Reshaping an antibody Fv against a DUF3387 domain-containing protein

The binder covered a largely helical patch of the target, a DUF3387 domain-containing protein, together with an adjoining loop. Acidic side chains lay toward one end of this surface, basic ones toward the other, and hydrophobic ones among them. All structures and binding effects described here were estimated by computation and would have to be confirmed by experiment.

Target sequence: MDKWVERNKERYGVQIIELKKIIEKQVIDSGSSDEFASDMYVALISGRKITPKMEAAIDRIIKAYSPDEILKREEWVNKVVPKLLMVENLIDDTSWTEDYRVNTKRFISSLVKQARSRKTLSKKQMDAVTKVYLRTKKNIEKNKKNA

Starting Fv: VH: EVQLVQSGPELKKPGASVKVSCKASGYTFTNFWLNWVRQAPGQGLEWMGWIFPGDSDTTYADDFKGRFVFSLDTSVSTAYLQISSLKAEDTAVYYCERGITKPNWGQGTLVTVSS VL: DIQVTQSPSSLSASVGDRVTITCITSTDNKWLLNWYQQKPGKVPKLLISGATRLQPGVPSRFSGSGSGTDFTLTISSLQPEDVATYYCLQLLGDPSTFGQGTKVEIK

A model of the two together, with the target as the first chain:
């Protein structure tokens, strides 16, 4: 057991340090830590055998929580959320039925919540937003001509 | 939500074999250690060992090396505990649990070995 | 393997009493120790992770303290529903090791 703990320190010292930093920052920022990262950290310091698949998983965690990747996700959120909110507000200007407006706004609002919490939207979700935007604009232009 | 659902109780005679299943859901099966714990009637909890579904690597506590075998079917997110050459002292509740730092527990499987 | 010595093996206390249970590990275990509560016929329930972190839904009368080799679970005011057997589990060693358990009863 002790020889495996020392081997892990020798071979994975950088990963041990980086995972600890990630876990500590998560606790400071949100009051909890990512369970996967915590389990990998404990496996390393407890002397568990680390296979190539485990090494790859650890490296993916470290990369996903790097400052550059965090910044990229925040930049994406800062770009996308204002666009979603703009589309949501435009729905109020349509001549659609009240039920259709309410349901469409609920859909967009759910995507705002997802974007803020998960820092991602699927391609299908983004395509759906684009369709809503185009339909909304078309209806609003039509209303201007009829006003 | 993480759920571990174990197979039903087993009644076996000495010398037989048993295979307990633990079906996992609500998480990425290959990312978390899966542990086995034994509790004989009226006794404490005993750590049996673990299996890592990502690569099937295993570790057994000393008292469980030999007749106890952990295995997986990752296509159905299921882990197995097989006990061969059953003895009366193998009578216990067997738990699976997922994770290291904040484990989630299965409901337990009673295995009774009786003549 | 890391040895864990849990004490006492049993205790009897009155409702409202402060109860302490200790686990001592054979080597510096850092914060890598969990506490579990098991009521008769039930699956063990995680109370405290990482020596001190109270789990969601666990009453605040439960607390954990310690690091290194000496770990303590405290029930600040024992209640009737706290009758159970309590276990610690050390997580640093491979394999992990449970304490022997502490049966808590009401006088």
């Amino acid at each position: 057991m002790d020889k495996w703990v020392e081997r892990n320190k020798e071979r994975y010292g950088v990963q041990i340090i980086e995972l600890k930093k990630i876990i500590e920052k998560q606790v400071i920022d949100s009051g909890s830590s990512d369970e996967f990262a915590s389990d990998m950290y404990v496996a390393l310091i407890s002397g568990r055998k680390i296979t190539p698949k485990m090494e790859a998983a650890i490296d993916r965690i470290i990369k996903a929580y790097s400052p550059d990747e965090i910044l990229k996700r925040e930049e994406w959120v800062n770009k996308v959320v204002p666009k979603l909110l703009m589309v949501e507000n435009l729905i109020d200007d349509t001549s659609w039925t009240e039920d259709y407006r309410v349901n469409t706004k609920r859909f967009i609002s759910s995507l705002v919540k997802q974007a803020r919490s998960r820092k991602t939207l699927s391609k299908k979700q983004m395509d759906a937003v684009t369709k809503v935007y185009l339909r909304t604009k078309k209806n609003i232009e039509k209303n201007k001509k009829n006003a | 939500e993480v759920q571990l659902v174990q197979s039903g109780p087993e009644l076996k005679k000495p010398g037989a074999s048993v295979k307990v299943s633990c079906k996992a859901s609500g998480y990425t099966f290959t990312n978390f250690w899966l542990n086995w714990v034994r509790q004989a009637p009226g006794q404490g909890l005993e750590w049996m060992g673990w299996i890592f579904p990502g690569d099937s690597d295993t570790t057994y506590a000393d008292d469980f090396k030999g007749r106890f075998v952990f295995s997986l079917d990752t296509s159905v997110s299921t882990a197995y505990l097989q006990i061969s050459s059953l003895k009366a002292e193998d009578t216990a509740v067997y738990y699976c649990e997922r994770g290291i730092t904040k484990p989630n527990w299965g409901q337990g499987t009673l295995v009774t070995v009786s003549s | 393997d890391i040895q864990v010595t849990q004490s006492p093996s049993s205790l009897s206390a009155s409702v409202g009493d402060r109860v302490t249970i200790t686990c001592i590990t054979s080597t510096d275990n850092k914060w890598l120790l969990n506490w579990y509560q098991q009521k008769p016929g039930k699956v063990p329930k995680l109370l405290i992770s990482g020596a001190t972190r109270l789990q969601p839904g666990v009453p605040s009368r439960f607390s954990g303290s310690g690091s290194g080799t000496d770990f303590t679970l405290t029930i600040s005011s024992l209640q009737p529903e706290d009758v159970a057997t309590y276990y610690c589990l050390q997580l640093l060693g491979d394999p992990s090791t449970f304490g022997q358990g502490t049966k808590v009863e009401i006088k």

Numbering runs sequentially along each chain rather than by an antibody scheme. Binder residues carry the label VH or VL, and unlabelled residues belong to the target. Each candidate was built from, and compared with, the best design so far, called the reference.

The first candidate combined VH Asp57Ala, VH Lys102Arg and VL Leu91Ile, and its predicted affinity was higher. In CDR-H3, VH Lys102 had only grazed Glu35, whereas arginine packed against it and hydrogen-bonded to the Ser33 backbone, as suits a broad, hydrogen-donating guanidinium group. VH position 57 gave up marginal contacts with Lys49 and Thr51, and VL position 91 remained peripheral. This comparison could not divide the credit, and all three swaps entered the reference.

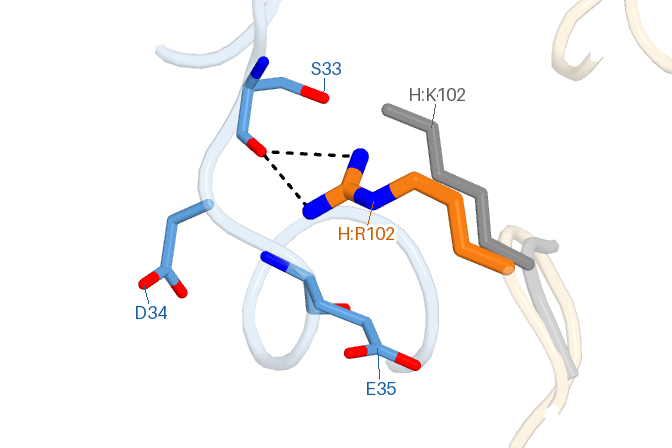
VH Lys102Arg beside Ser33, Asp34 and Glu35, with the old side chain gray, the new one orange and target residues blue. Throughout, dashed lines are the polar contacts of just the one model drawn; a bond that most other predictions lack is treated as absent in the text.

VL Asp94Leu, in CDR-L3, was expected to hurt binding. Aspartate had packed against Arg48, and leucine kept that contact while also reaching Met1. The extra packing may not have repaid the loss of a negative charge beside the arginine, and the reference stood.

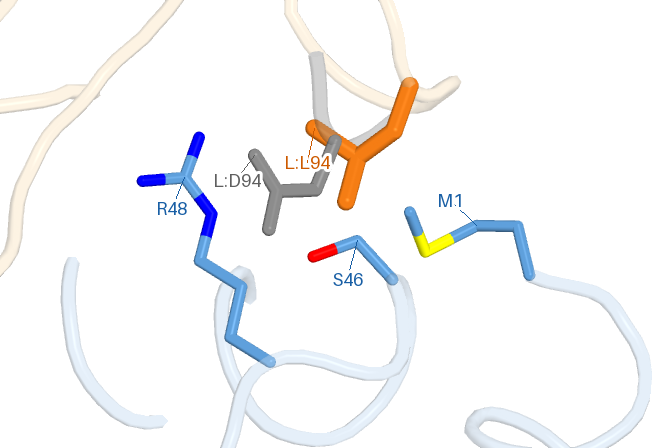
VL Asp94Leu with Met1, Ser46 and Arg48.

With VH Phe52Trp, in CDR-H2, computed binding went up. Phenylalanine had rested on Met40 and Met54, and the larger indole extended this contact to Lys53 and Ala57. Flexible methionines mould well around aromatic rings, so fuller coverage of this patch was a plausible cause. Nearby, VH Trp50 gained packing on Lys49 and Met54, although the VH Gly54 backbone lost its hydrogen bond to Lys53. This candidate became the reference.

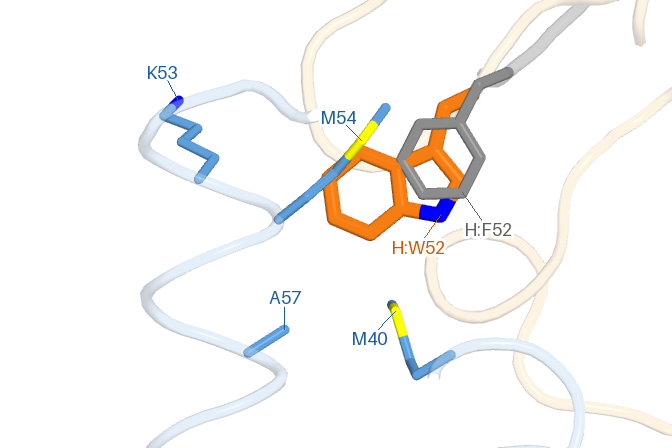
VH Phe52Trp with Met40, Lys53, Met54 and Ala57.

Together, VH Asn31Phe, VH Trp52Phe and VH Ile100Phe were predicted to be strongly deleterious. VH position 31 still lay against Phe36, and VH Phe100 kept the isoleucine's contacts while adding Ala43. VH position 52, however, let go of Lys53 and Ala57. Undoing the tryptophan swap probably contributed, though the other two could not be judged separately. New salt bridges elsewhere did not compensate, and the set was dropped.

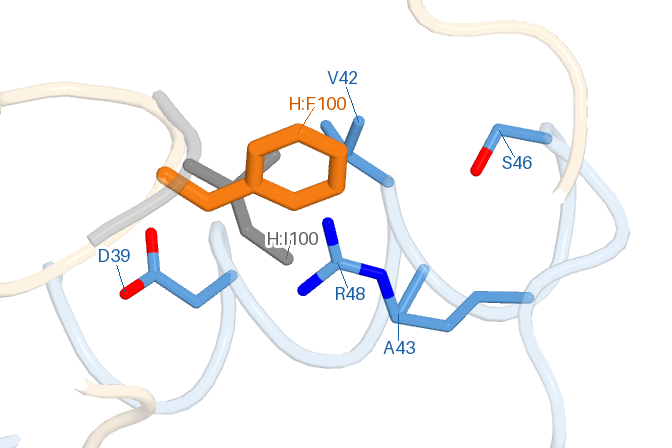
VH Ile100Phe among Asp39, Val42, Ala43, Ser46 and Arg48.

Predicted affinity was much lower for the candidate carrying VH Asn31Met, VH Trp33His and VH Thr101Arg. Methionine kept the Phe36 contact. Histidine formed hydrogen bonds with Asp39 and Arg48 but abandoned the tryptophan's packing on Met40, Ala43 and Met54. VH Thr101 had fitted against Ser38 and Val42 and bonded to Asp39 through both side chain and backbone, whereas arginine made only a backbone bond to Glu35. Either loss of close fit could have been costly, and none of the swaps was kept.

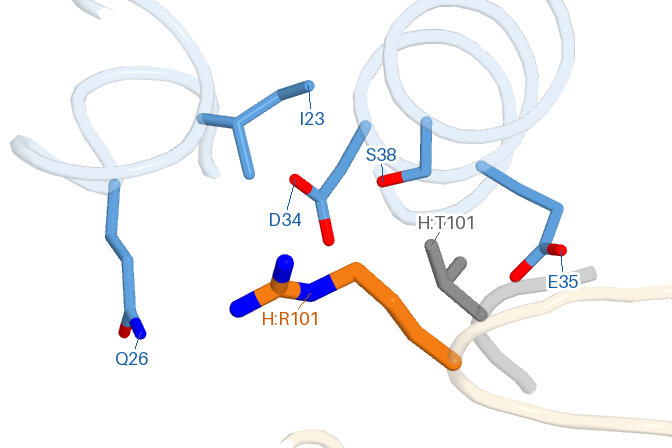
VH Thr101Arg near Gln26, Asp34, Glu35 and Ser38, with the old binder laid onto the new pose.

VH Asn35Tyr, in CDR-H1, was expected to hurt severely. Both side chains merely brushed Arg48, but with tyrosine present VH Trp50 no longer packed on that arginine. The bulky ring may have disturbed its neighbours, outweighing new polar contacts from VL. Asparagine stayed.

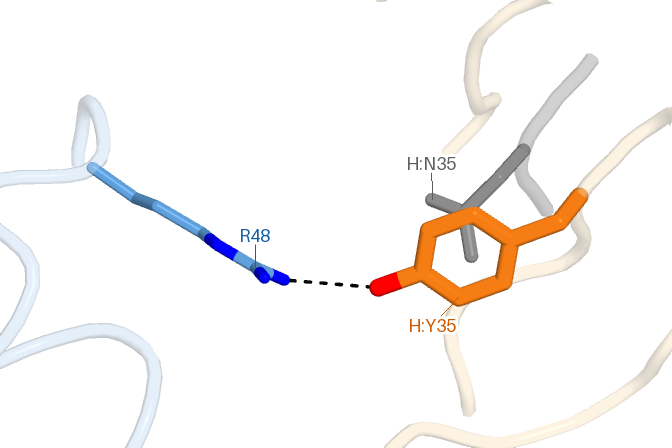
VH Asn35Tyr near Arg48.

When VH Gly54Arg, VL Gly93Ile and VL Asp94Ser were made together, computed binding fell sharply. The glycines had lain at the fringe, by Lys53 and Met1 respectively, and the aspartate against Arg48. No reliable bound arrangement emerged, so any explanation was tentative: replacing glycines can strain loops, and the charge changes made the binder more positive opposite basic residues. The reference was unchanged.

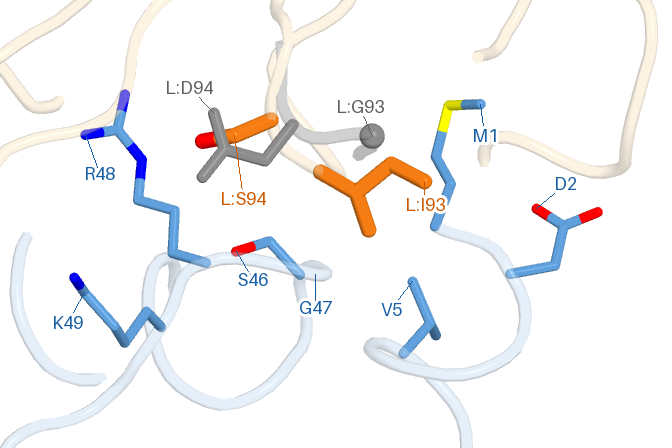
VL Asp94Ser and VL Gly93Ile near Met1, Ser46, Gly47 and Arg48, with the variant laid onto the earlier design's pose.

VH Ile100Leu was predicted to be neutral. Leucine preserved the backbone hydrogen bond to Asp39 and the packing on Asp39 and Val42, while exchanging Arg48 for Ala43. The site seemed to accept either aliphatic shape, and isoleucine was retained.

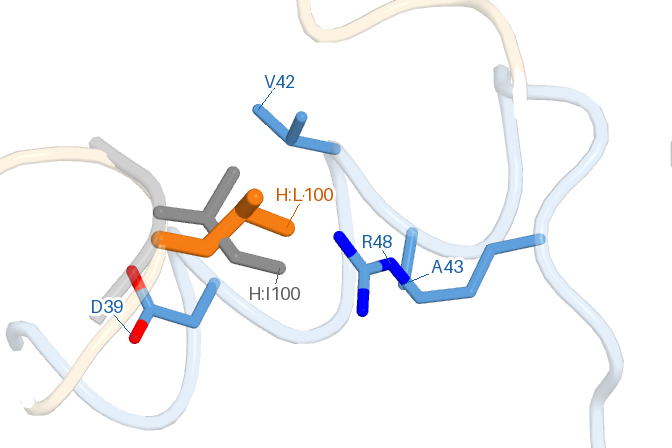
VH Ile100Leu with Asp39, Val42, Ala43 and Arg48.

For VH Trp50Lys, in CDR-H2, predicted affinity was far lower. Tryptophan had spanned Arg48, Lys49 and Met54, and the lysine variant could not be placed on the target with confidence. An aromatic face suits the long, cationic side chains here, whereas lysine would offer less surface and a repelling charge. The swap was rejected.

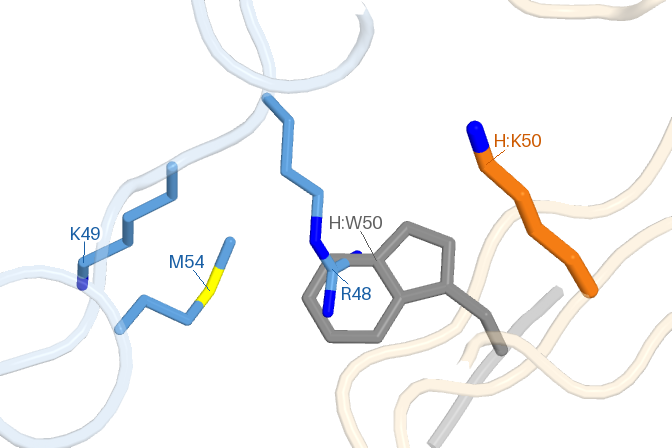
VH Trp50Lys beside Arg48, Lys49 and Met54.

The conservative swap VL Asp94Glu was predicted to be deleterious. Glutamate added a salt bridge to the existing Arg48 contact, but VL Leu92 lost its packing on Val5 and its main-chain hydrogen bond with Gly47. The longer side chain may have shifted the loop. Since leucine had also fared worse, both length and charge appeared to matter, and aspartate remained.

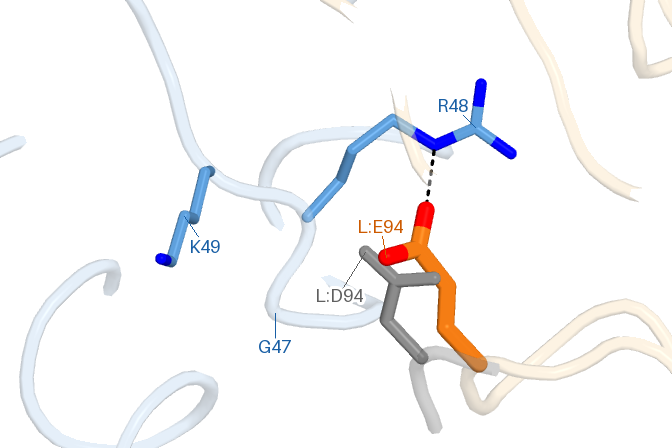
VL Asp94Glu with Gly47, Arg48 and Lys49.

A candidate with VH Arg98His, VH Gly99Lys and VH Arg102Gln was expected to hurt binding greatly. In the reference, VH Arg98 formed a salt bridge with Glu35, VH Gly99 sat just within reach of Asp39, and VH Arg102 engaged Ser33 and Glu35. The variant yielded no trustworthy complex and was discarded. Removing both arginines from this acidic region was a likely cause, though crowding by the lysine was also possible.

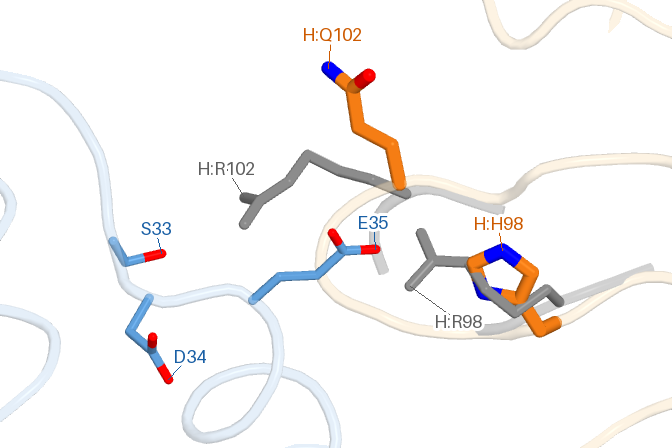
VH Arg102Gln and VH Arg98His near Ser33, Asp34 and Glu35, with the variant laid onto the earlier design's pose.

VH Ile100Lys sent computed binding steeply down. Isoleucine had nestled among Asp39, Val42 and Arg48, and with lysine the binding geometry was left uncertain. Given that leucine was tolerated, the likely problem was burying a positive charge beside Val42 and Arg48, despite the nearby aspartate. The reference held.

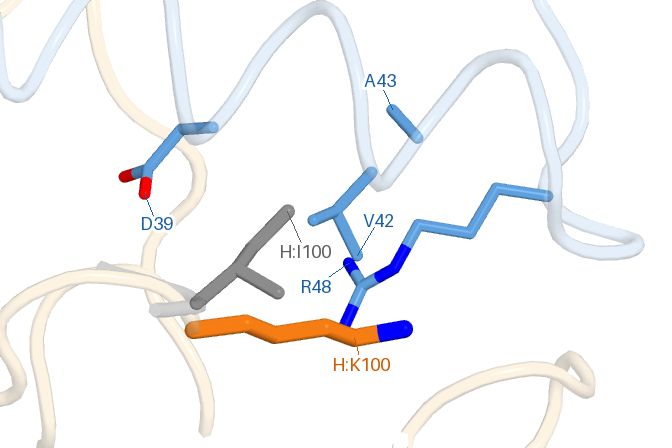
VH Ile100Lys among Asp39, Val42, Ala43 and Arg48, with the variant laid onto the earlier design's pose.

With VH Arg102Gln alone, predicted affinity was lower. The shorter, neutral glutamine lost the bond to the Ser33 backbone and scarcely reached Glu35. Lysine had also made little contact there, which suggested that arginine's reach and hydrogen bonding counted alongside its charge. Arginine was kept.

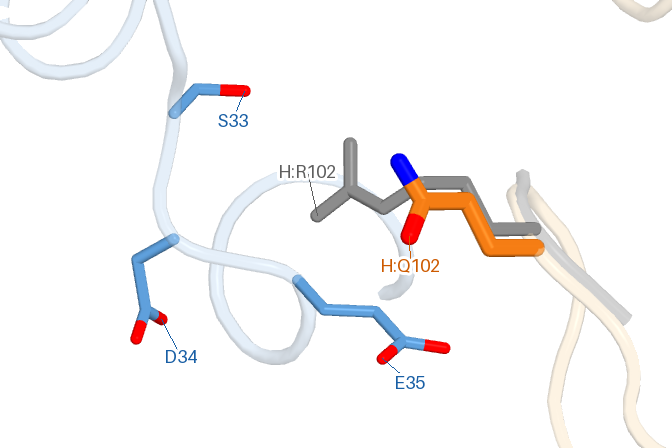
VH Arg102Gln with Ser33, Asp34 and Glu35.

The reversion VH Ala57Asp, in CDR-H2, was expected to hurt. Alanine had lightly touched Thr51 and Met54, and aspartate only skimmed Lys49, while VH Trp50 lost its packing on Lys49 and Met54. A small nonpolar residue may have let the tryptophan settle against the target. This isolated one swap from the first candidate as favorable in the predictions, and alanine stayed.

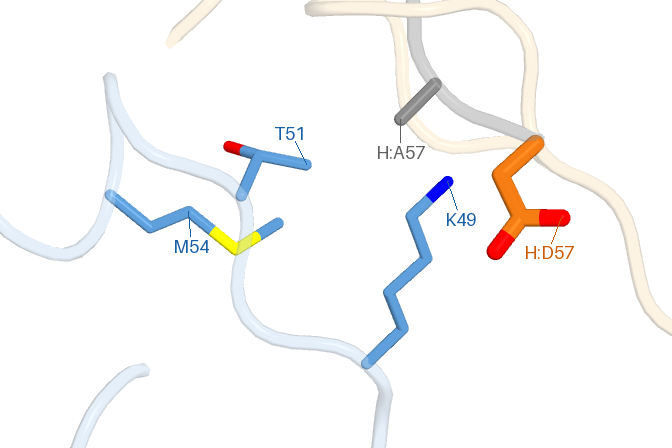
VH Ala57Asp near Lys49, Thr51 and Met54.

Computed binding went down with VH Phe32Tyr, in CDR-H1. Both rings packed on Glu35 and Phe36, so the direct contacts did not explain the result. Farther away, VH Trp50 lost Lys49 and VH Trp52 lost Lys53, perhaps reflecting a small shift of the binder. Phenylalanine was retained.

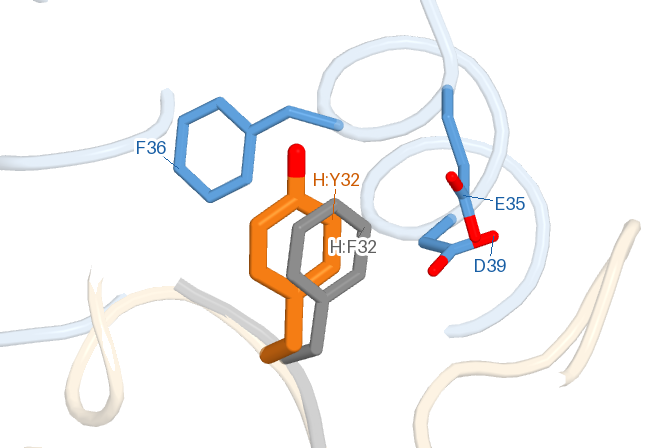
VH Phe32Tyr with Glu35, Phe36 and Asp39.

The combination of VH Asn31Gly, VH Trp50Ser and VH Ala57Ser was predicted to be highly deleterious. The original residues had contacted Phe36, the Arg48, Lys49 and Met54 cluster, and the edge of Thr51, respectively. No dependable model of the bound variant was obtained, and it was set aside. Loss of the tryptophan was the leading suspect, as with the lysine swap there, but it was not isolated.

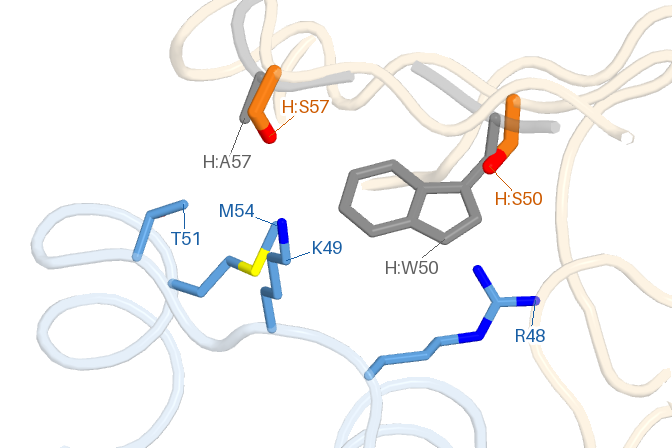
VH Trp50Ser and VH Ala57Ser near Arg48, Lys49, Thr51 and Met54.

The best design overall carried VH Phe52Trp, VH Asp57Ala, VH Lys102Arg and VL Leu91Ile. Its predicted binding was far better than that of the starting Fv, although the modelled interface was only moderately certain.

Final Fv: VH: EVQLVQSGPELKKPGASVKVSCKASGYTFTNFWLNWVRQAPGQGLEWMGWIWPGDSATTYADDFKGRFVFSLDTSVSTAYLQISSLKAEDTAVYYCERGITRPNWGQGTLVTVSS VL: DIQVTQSPSSLSASVGDRVTITCITSTDNKWLLNWYQQKPGKVPKLLISGATRLQPGVPSRFSGSGSGTDFTLTISSLQPEDVATYYCLQILGDPSTFGQGTKVEIK

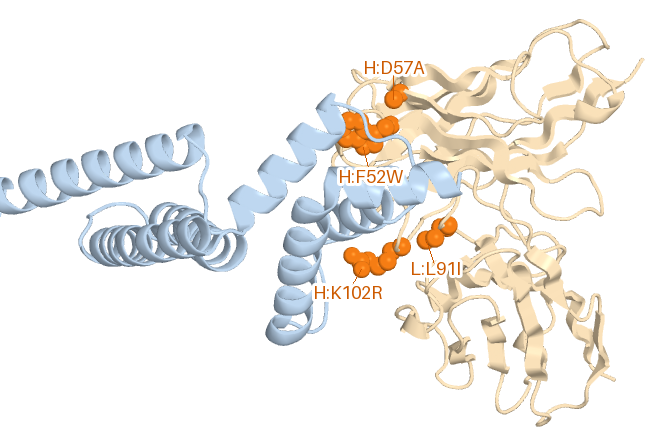
The final complex, with the target pale blue, the binder pale orange and the side chains that differ from the start shown as orange spheres.

The predictions favored a broad aromatic cover over Met40, Met54 and the basic residues around them, supplied by tryptophans at VH 33, 50 and 52, with a small alanine at VH 57. At Asp39 and Val42 they favored isoleucine or leucine at VH 100, next to the hydrogen-bonding VH Thr101. The acidic end was matched by arginines at VH 98 and 102, and Phe36 by phenylalanine at VH 32, while Arg48 was best met by a short aspartate at VL 94. VH Trp33, VH Arg98 and VH Thr101 were changed only in groups, so their individual importance was less certain. The predictions argued against lysine at VH 50 or 100, a bulky ring at VH 35, and accepting a new salt bridge at the expense of neighbouring contacts.